Nanobody design against a FeoA-like protein

The target was a ferrous iron transporter FeoA-like domain-containing protein from Bacteroidota: MSVADAKTIRLSELPTGTRAVIKEHEQTDFKLTLMEMGCIPGEPVWIEMIAPMGDPMAIQIAGYYLSIRKQDAESIWVEVTPNYPNP

The starting binder was a nanobody (VHH): DVQLVESGGGLVQAGGSLGLSCAASGTDVSNYIAGWYRQAPGKQREMVATSWPDGSTNYADSAKGRFTISRDNAKNTVYLQMNSLKPEDTAVYYCNYLNAGYLTPGPSYWGQGTQVTVSS

Modelled complex:
């Protein structure tokens, strides 16, 4: 049975608390730094908090919390995880 | 070492009000992002409100206009005033402090949770 179509969106568009996986990065001057911090393809990610002005964002990535700019999140494509029951 | 003590939960009638507090000890959390989250049975944890070190606040759509987050850095405490409560607000409420610098991993501290039950 096919899983519902995976939705690929920018990380900046991911609703807070929605689970996703990193798919790819746009080419930017800060791409390598983001990948060094654990934002690599296949890694689970979600947004924990967003500042009221929309910047910065606190994300859960690679087992820890990391604050990133909105422009960082705009450069990252994620695949929304299919809807599974939470434990 | 670091402890968060939540209080203020309980049973309240729909339309009523309840104030939650979360006192931190063991570290100064003035520069942390403070947040209130909730989780109802069978649902994912969701953000309710956040308070940022610059004094700004953010609210989930379900909380806007009814809930107010505030903090008192002298008491190392964050508050959530909940008004016009609905049965849908029934959940365990958790406080959280997150010390995350830009591209710098930081600790996160969570309280044990306090039950809020809103009867119709």
């Amino acid at each position: 049975m096919s899983v519902a179509d995976a939705k690929t969106i920018r990380l900046s568009e991911l609703p807070t608390g929605t689970r996703a996986v990193i798919k790819e990065h746009e080419q930017t001057d800060f791409k390598l730094t983001l990948m060094e911090m654990g934002c690599i393809p296949g890694e689970p990610v979600w947004i924990e908090m967003i500042a009221p002005m929309g910047d910065p964002m606190a994300i859960q990535i690679a087992g820890y919390y990391l604050s990133i700019r909105k422009q960082d999140a705009e450069s990252i494509w994620v695949e929304v995880t299919p809807n599974y029951p939470n434990p | 070492d670091v402890q968060l003590v939540e209080s203020g939960g309980g049973l309240v009638q729909a339309g009523g009000s309840l104030g939650l507090s979360c006192a931190a000890s063991g570290t100064d959390v003035s520069n942390y992002i403070a947040g209130w989250y909730r989780q109802a049975p069978g649902k994912q944890r969701e953000m309710v409100a956040t308070s940022w070190p610059d004094g700004s606040t953010n609210y989930a759509d379900s909380a806007k206009g009814r809930f107010t987050i505030s903090r008192d850095n002298a008491k190392n405490t964050v508050y959530l005033q909940m008004n016009s409560l609905k049965p849908e607000d029934t959940a365990v409420y958790y406080c959280n402090y997150l010390n995350a610098g830009y591209l710098t991993p930081g600790p996160s501290y969570w309280g044990q949770g306090t039950q809020v039950t809103v009867s119709s």

The site combined the target's strand residues M49 and Y64 to I68, a loop around P52, and neighbouring helices. The binder's CDR1 touched M49 and its CDR2 covered the loop, while CDR3 hydrogen-bonded to the strand backbone and reached R69 and D72. Residues are numbered sequentially along each chain, not by an antibody scheme. All structures and outcomes were computed, and none was tested experimentally. Each step altered the current lead, meaning the best design so far.

Step 1. Y102E and P105R changed CDR3. Binder Y102 had rested against target I68, R69 and D72, hydrogen-bonding to D72, while P105 lay on target Y64 and L66. The predicted effect was negative. The variant could not be placed reliably, so lost ring packing at either position was only a possible cause.

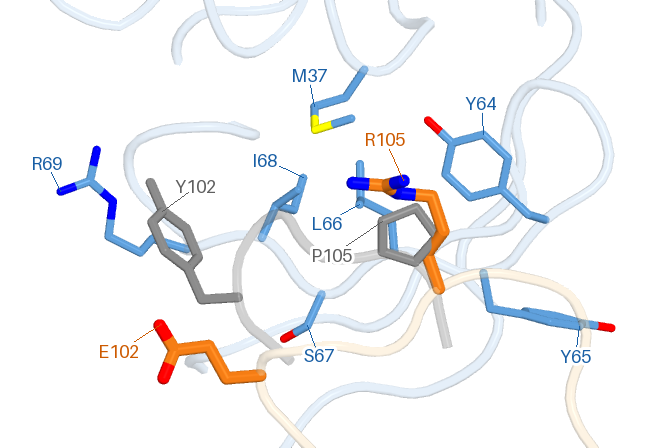
P105R and Y102E, laid onto the earlier pose near target M37 and Y64 to R69, with old side chains gray, new ones orange and target residues blue. The close-ups each come from a single predicted structure, whose polar contacts are dashed; some don't hold up in repeat predictions, and the text doesn't count them.

Step 2. L98Y replaced a leucine touching target M49 and Y65, and L103I replaced one whose backbone bonded to target S67. The modelled interaction got weaker. No dependable binding geometry emerged; a larger ring or branching near the backbone may have disturbed CDR3.

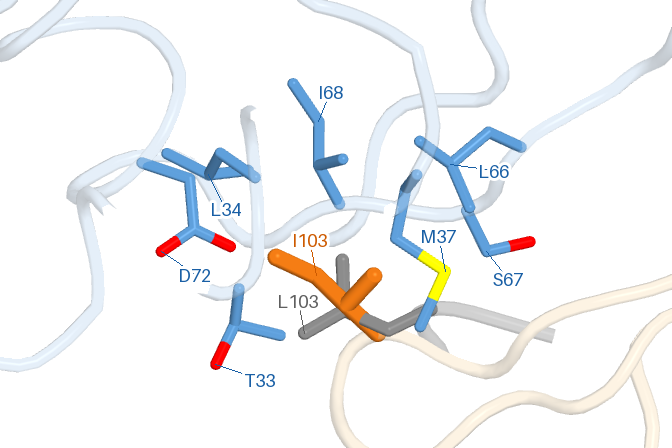
L103I beside target T33, L34, M37, L66 and S67.

Step 3. Y102N alone exchanged the ring lying against target I68, R69 and D72 for a short amide. It was predicted to be damaging. Although the new contacts were uncertain, asparagine probably lacked the reach and surface that tyrosine supplied.

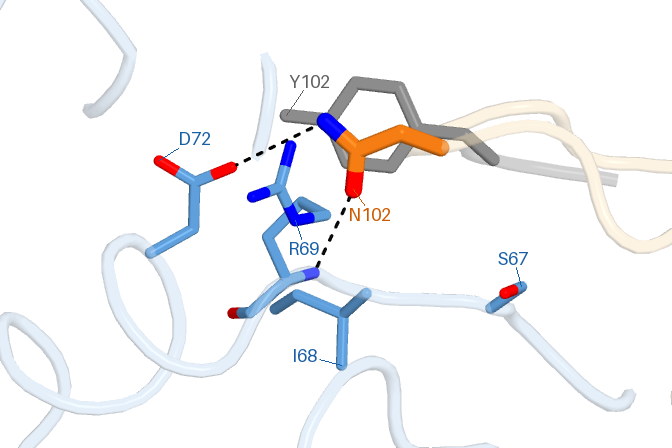
Y102N with target S67, I68, R69 and D72.

Step 4. N58M and S108Y replaced small polar residues that touched target P52 and Y65, respectively. This variant was expected to be a stronger binder and became the current lead. M58 kept the P52 contact, and Y108 spread across target E48, M49 and Y65. Binder L103 also gained target T33 and L66, while framework Y37 left M49. The broader aromatic contact plausibly helped, but neither change was tested alone.

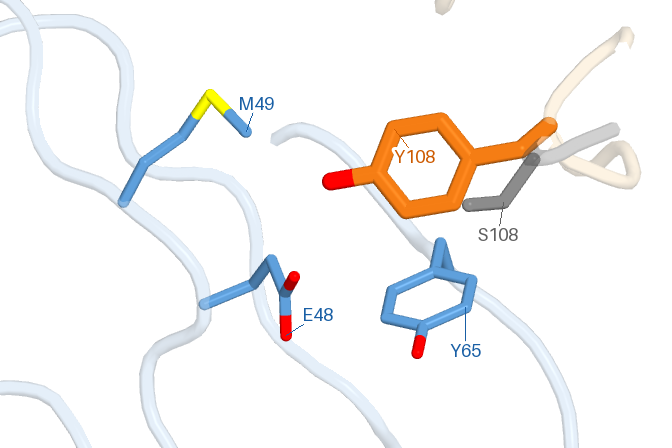
S108Y with target E48, M49 and Y65.

Step 5. S56A removed a hydroxyl beside target P52, and Y102T shortened the side chain meeting target I68, R69 and D72. Predicted binding weakened. The complex was too uncertain to interpret, though losing the tyrosine could have sufficed, judging from step 3.

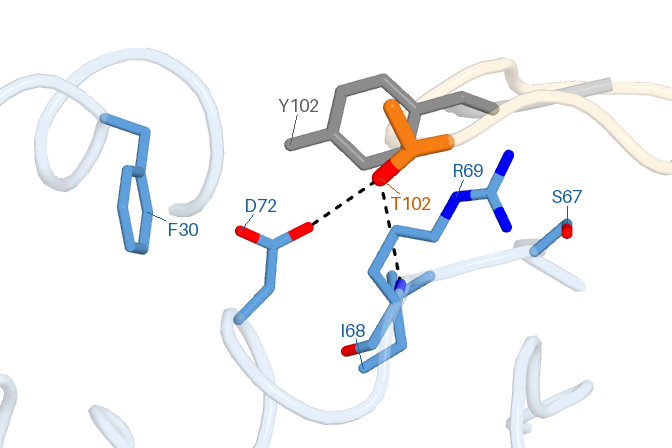
Y102T near target F30, I68, R69 and D72.

Step 6. S56Y enlarged the residue against target P52, while L103W enlarged one that touched target T33 and L66 and bonded to the S67 backbone. The predicted effect was strongly negative. No trustworthy arrangement was found, and either ring might have crowded the interface.

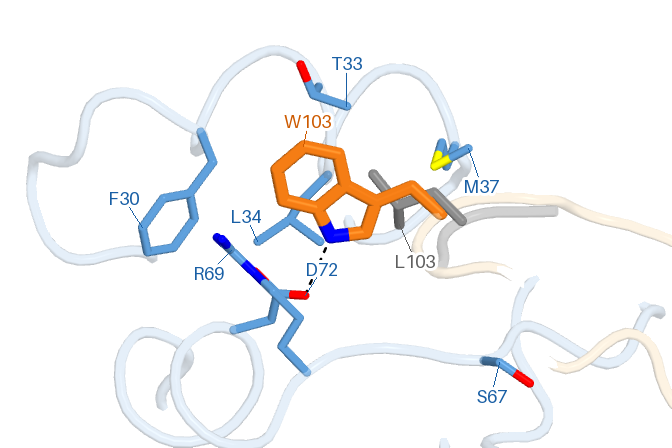
L103W among target F30, T33, L34, M37 and S67.

Step 7. G106R put a long, charged side chain on a glycine that only brushed target Y64 and Y65 in the current lead. The modelled interaction became much weaker, with no reliable placement. Glycine permits backbone shapes that other residues resist, and CDR3 may have needed one here.

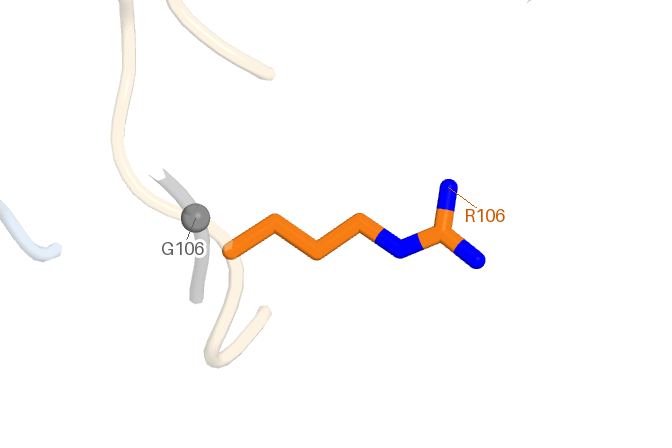
G106R, with no target residue near enough to draw.

Step 8. S56Y was made by itself, at the serine touching target P52. It was predicted to be severely damaging. Its contacts could not be established, but the result suggested little room for a ring and showed that L103W need not have caused the loss in step 6.

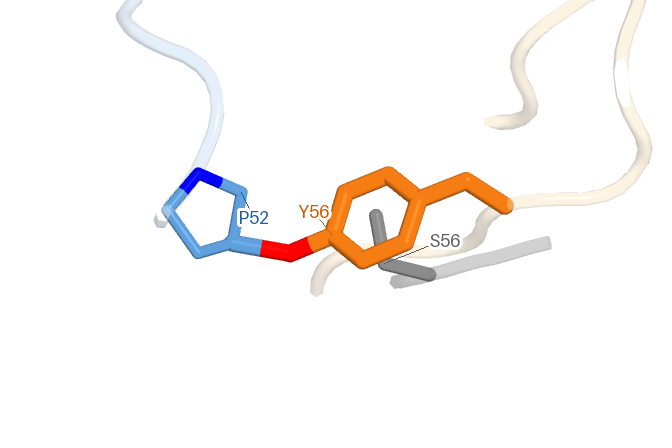
S56Y next to target P52.

Step 9. I33L reshaped the CDR1 side chain on target M49, and D54Y replaced a CDR2 aspartate with no lasting target contact. The result was expected to be a far weaker binder. Without a credible complex, a poorer fit to M49 could not be distinguished from a disturbed CDR2.

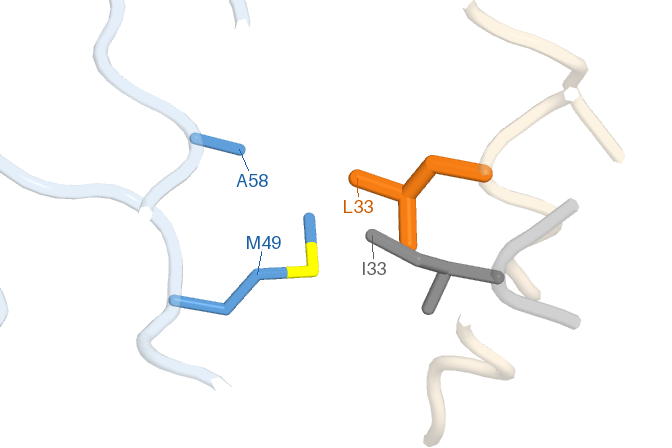
I33L with target M49 and A58.

Step 10. S56I altered the contact with target P52, and T104N changed a residue that grazed target Y65 and L66. Modelled binding fell sharply, and the binder's position was left unresolved. Excess bulk at 56 would agree with step 8, although T104N might also have contributed.

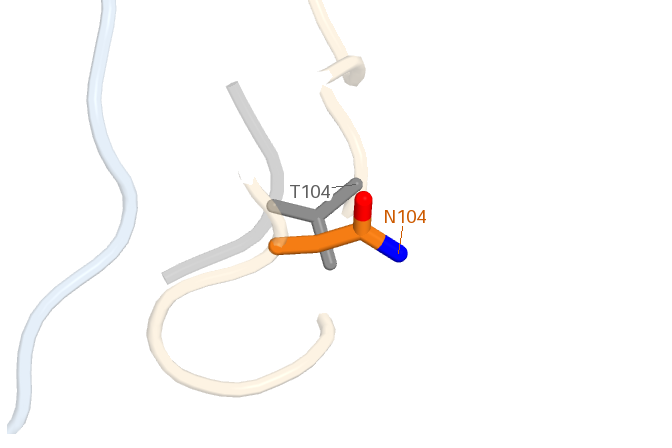
T104N, with no target residue within drawing range.

Step 11. G101T added a small, branched side chain to a glycine in marginal contact with target S67. The predicted effect was strongly positive, and the change joined the current lead. T101 still only skimmed S67, and binder L103 lost target T33, so the contacts did not explain the gain. Threonine may have restricted CDR3 to a useful shape.

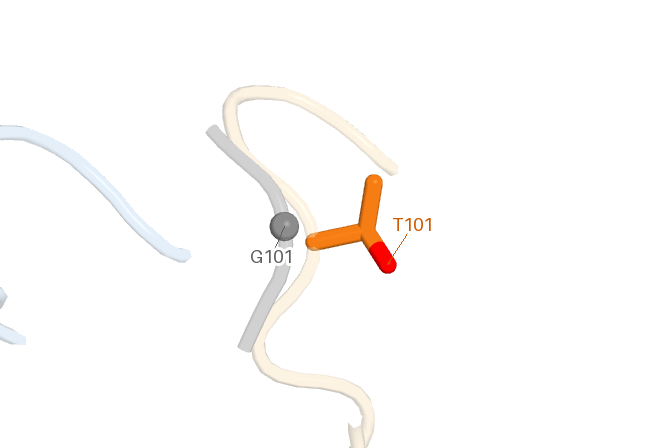
G101T, with no target residue close enough to show.

Step 12. W52Y shrank the ring spanning target M49, I50, A51 and P52. Alongside it, Y108F removed the hydroxyl from a residue that touched target E48, M49 and Y65 and hydrogen-bonded to E48. The pair was predicted to be highly damaging. The binder shifted: Y52 met target A51 and M53, and F108 met E48, A58 and Y65 without the hydrogen bond. Binder Y102 gained target D55 and P56, but binder I33, S56 and L98 lost their packing. Either original residue may have been holding the orientation.

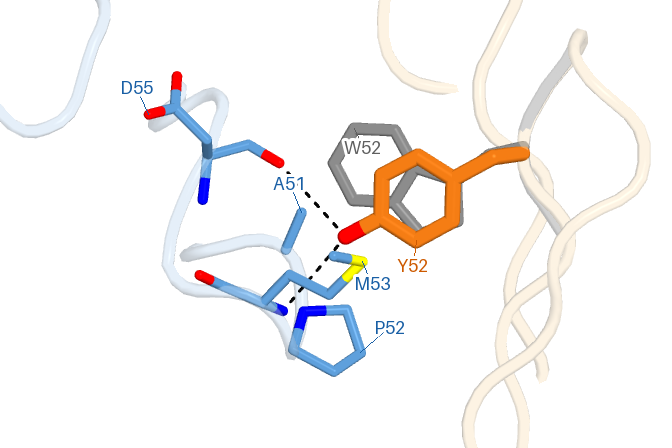
W52Y near target A51, P52, M53 and D55, with the old binder laid onto the new pose.

Step 13. T57Y changed a residue at the fringe of target P52, and L98W enlarged the leucine on target Y65. The modelled interaction got far weaker. Y57 found no stable partner, while W98 traded Y65 for target M49, M57, A58 and S67. Binder S56 lost target P52, and P105 lost L66. Tryptophan may have won its new contacts at the expense of the surrounding fit.

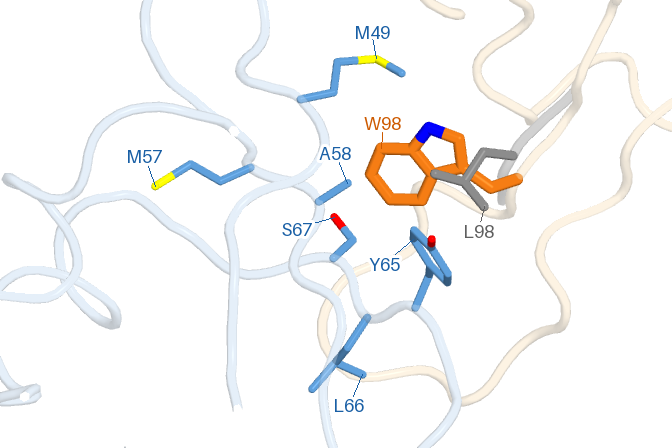
L98W among target M49, M57, A58, Y65 and S67.

Step 14. L98N made the residue on target Y65 polar, and L103V shortened the leucine that touched target L66 and bonded to S67. A much weaker binder was expected. The prediction gave no settled complex, but both changes removed hydrophobic surface that probably suited the strand.

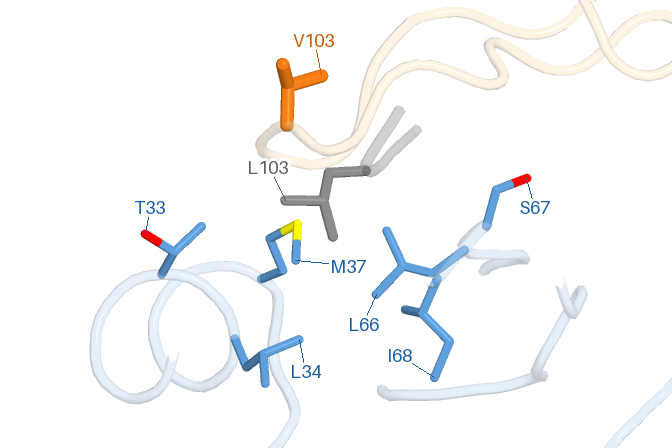
L103V near target T33, L34, M37 and L66 to I68.

Step 15. A100V enlarged a residue whose backbone bonded to target S67, and P107L replaced a proline just reaching target Y65. The pair was predicted to be tolerated, with essentially no net effect, and was not kept. V100 retained the bond and added packing against S67, and L107 met target Y64. Binder L103 and P105 both lost target L66, perhaps cancelling those gains.

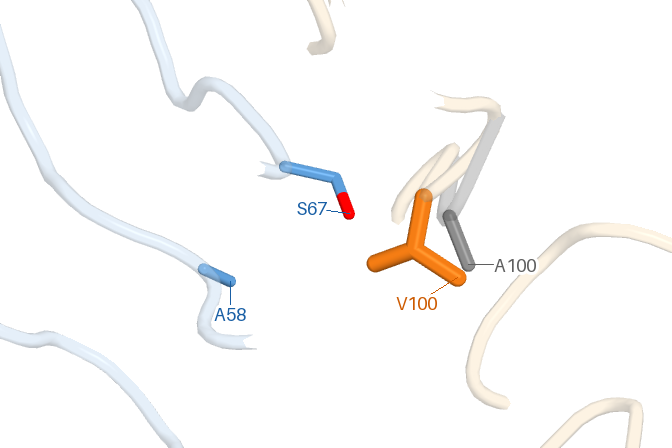
A100V with target A58 and S67.

Step 16. Y102I replaced the tyrosine that lay on target I68, R69 and D72 and now hydrogen-bonded to the latter two. P105I replaced the proline on target M37, Y64 and L66. Together they had a large negative predicted effect. I102 touched target P56, I68 and R69 without either bond, and I105 kept only M37 and Y64. Binder L103 lost L66, and a backbone bond to target S67 passed from binder A100 to N99. Hydrophobic contact alone seemed a poor substitute for tyrosine, though P105I may have shared the blame.

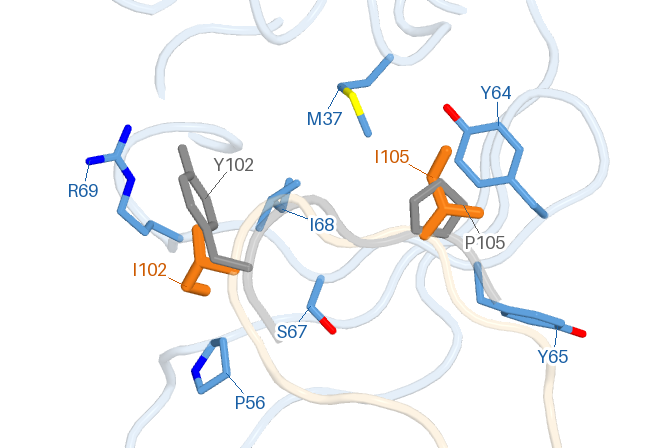
Y102I and P105I with target M37, P56, Y64, I68 and R69.

Step 17. N99D and P107K introduced opposite charges at residues that lightly touched target S67 and Y65, respectively. They were predicted to be advantageous, and both entered the current lead. D99 had no consistent target contact, K107 stayed peripheral to Y65, and binder P105 lost target L66. These contacts left the improvement unexplained; altered electrostatics or loop shape were possibilities.

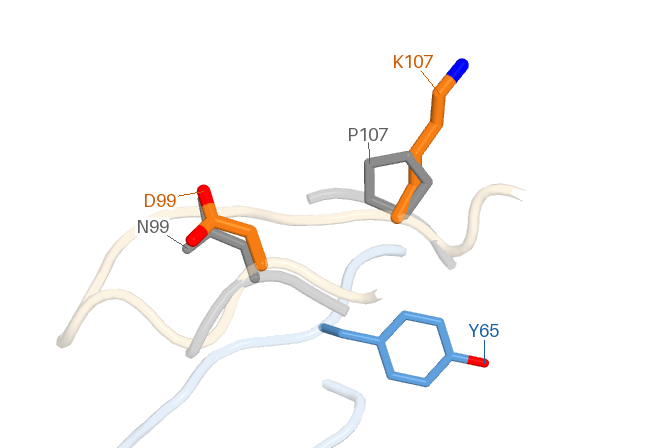
P107K and N99D with target Y65.

Step 18. I33P replaced the CDR1 isoleucine resting on target M49. The modelled interaction weakened greatly. P33 scarcely reached M49, and binder L103 swapped target L66 for T33. Proline probably sacrificed useful hydrophobic packing and may also have strained the backbone.

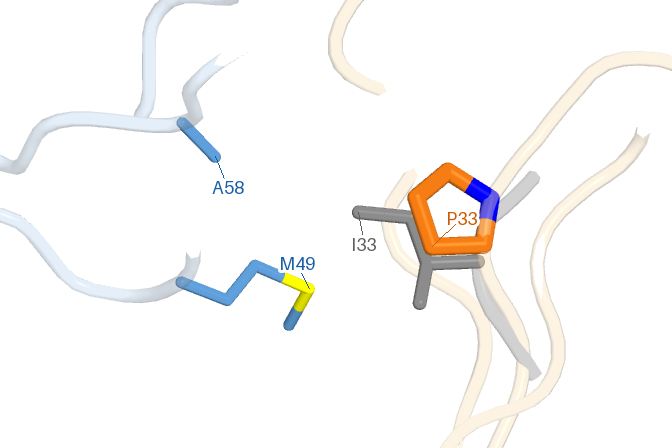
I33P beside target M49 and A58.

The best design came from step 17 and carried N58M, N99D, G101T, P107K and S108Y. Its interface was modelled with confidence, and it was expected to be a much stronger binder than the starting nanobody.

Final sequence: DVQLVESGGGLVQAGGSLGLSCAASGTDVSNYIAGWYRQAPGKQREMVATSWPDGSTMYADSAKGRFTISRDNAKNTVYLQMNSLKPEDTAVYYCNYLDATYLTPGKYYWGQGTQVTVSS

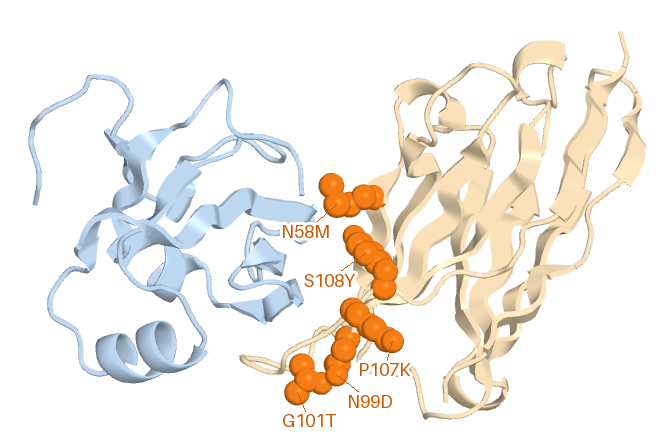
The whole final complex, with the target pale blue, the binder pale orange and side chains that differ from the start as orange spheres.

For this target, the predictions favored a CDR3 fastened along the strand by backbone hydrogen bonds, from binder A100 and L103 to target S67 and from G106 to Y65. Moderately sized nonpolar side chains supported it: binder L98 on target Y65, L103 on L66, and P105 on M37 and Y64. Tyrosines supplied both packing and hydrogen bonds, with Y102 at target I68, R69 and D72, and Y108 at E48, M49 and Y65. The target's largely nonpolar stretch from M49 to P52 was covered by binder I33, a broad W52, a small S56 and M58. Threonine at 101 and the D99 and K107 pair were also favored, despite little direct contact.

The predictions argued most directly against losing the binder's tyrosine at 102, and against proline at 33, tyrosine at 56 and arginine at 106. Replacing binder W52, L98, L103, P105 or Y108 also looked unfavorable, although that evidence came only from paired changes.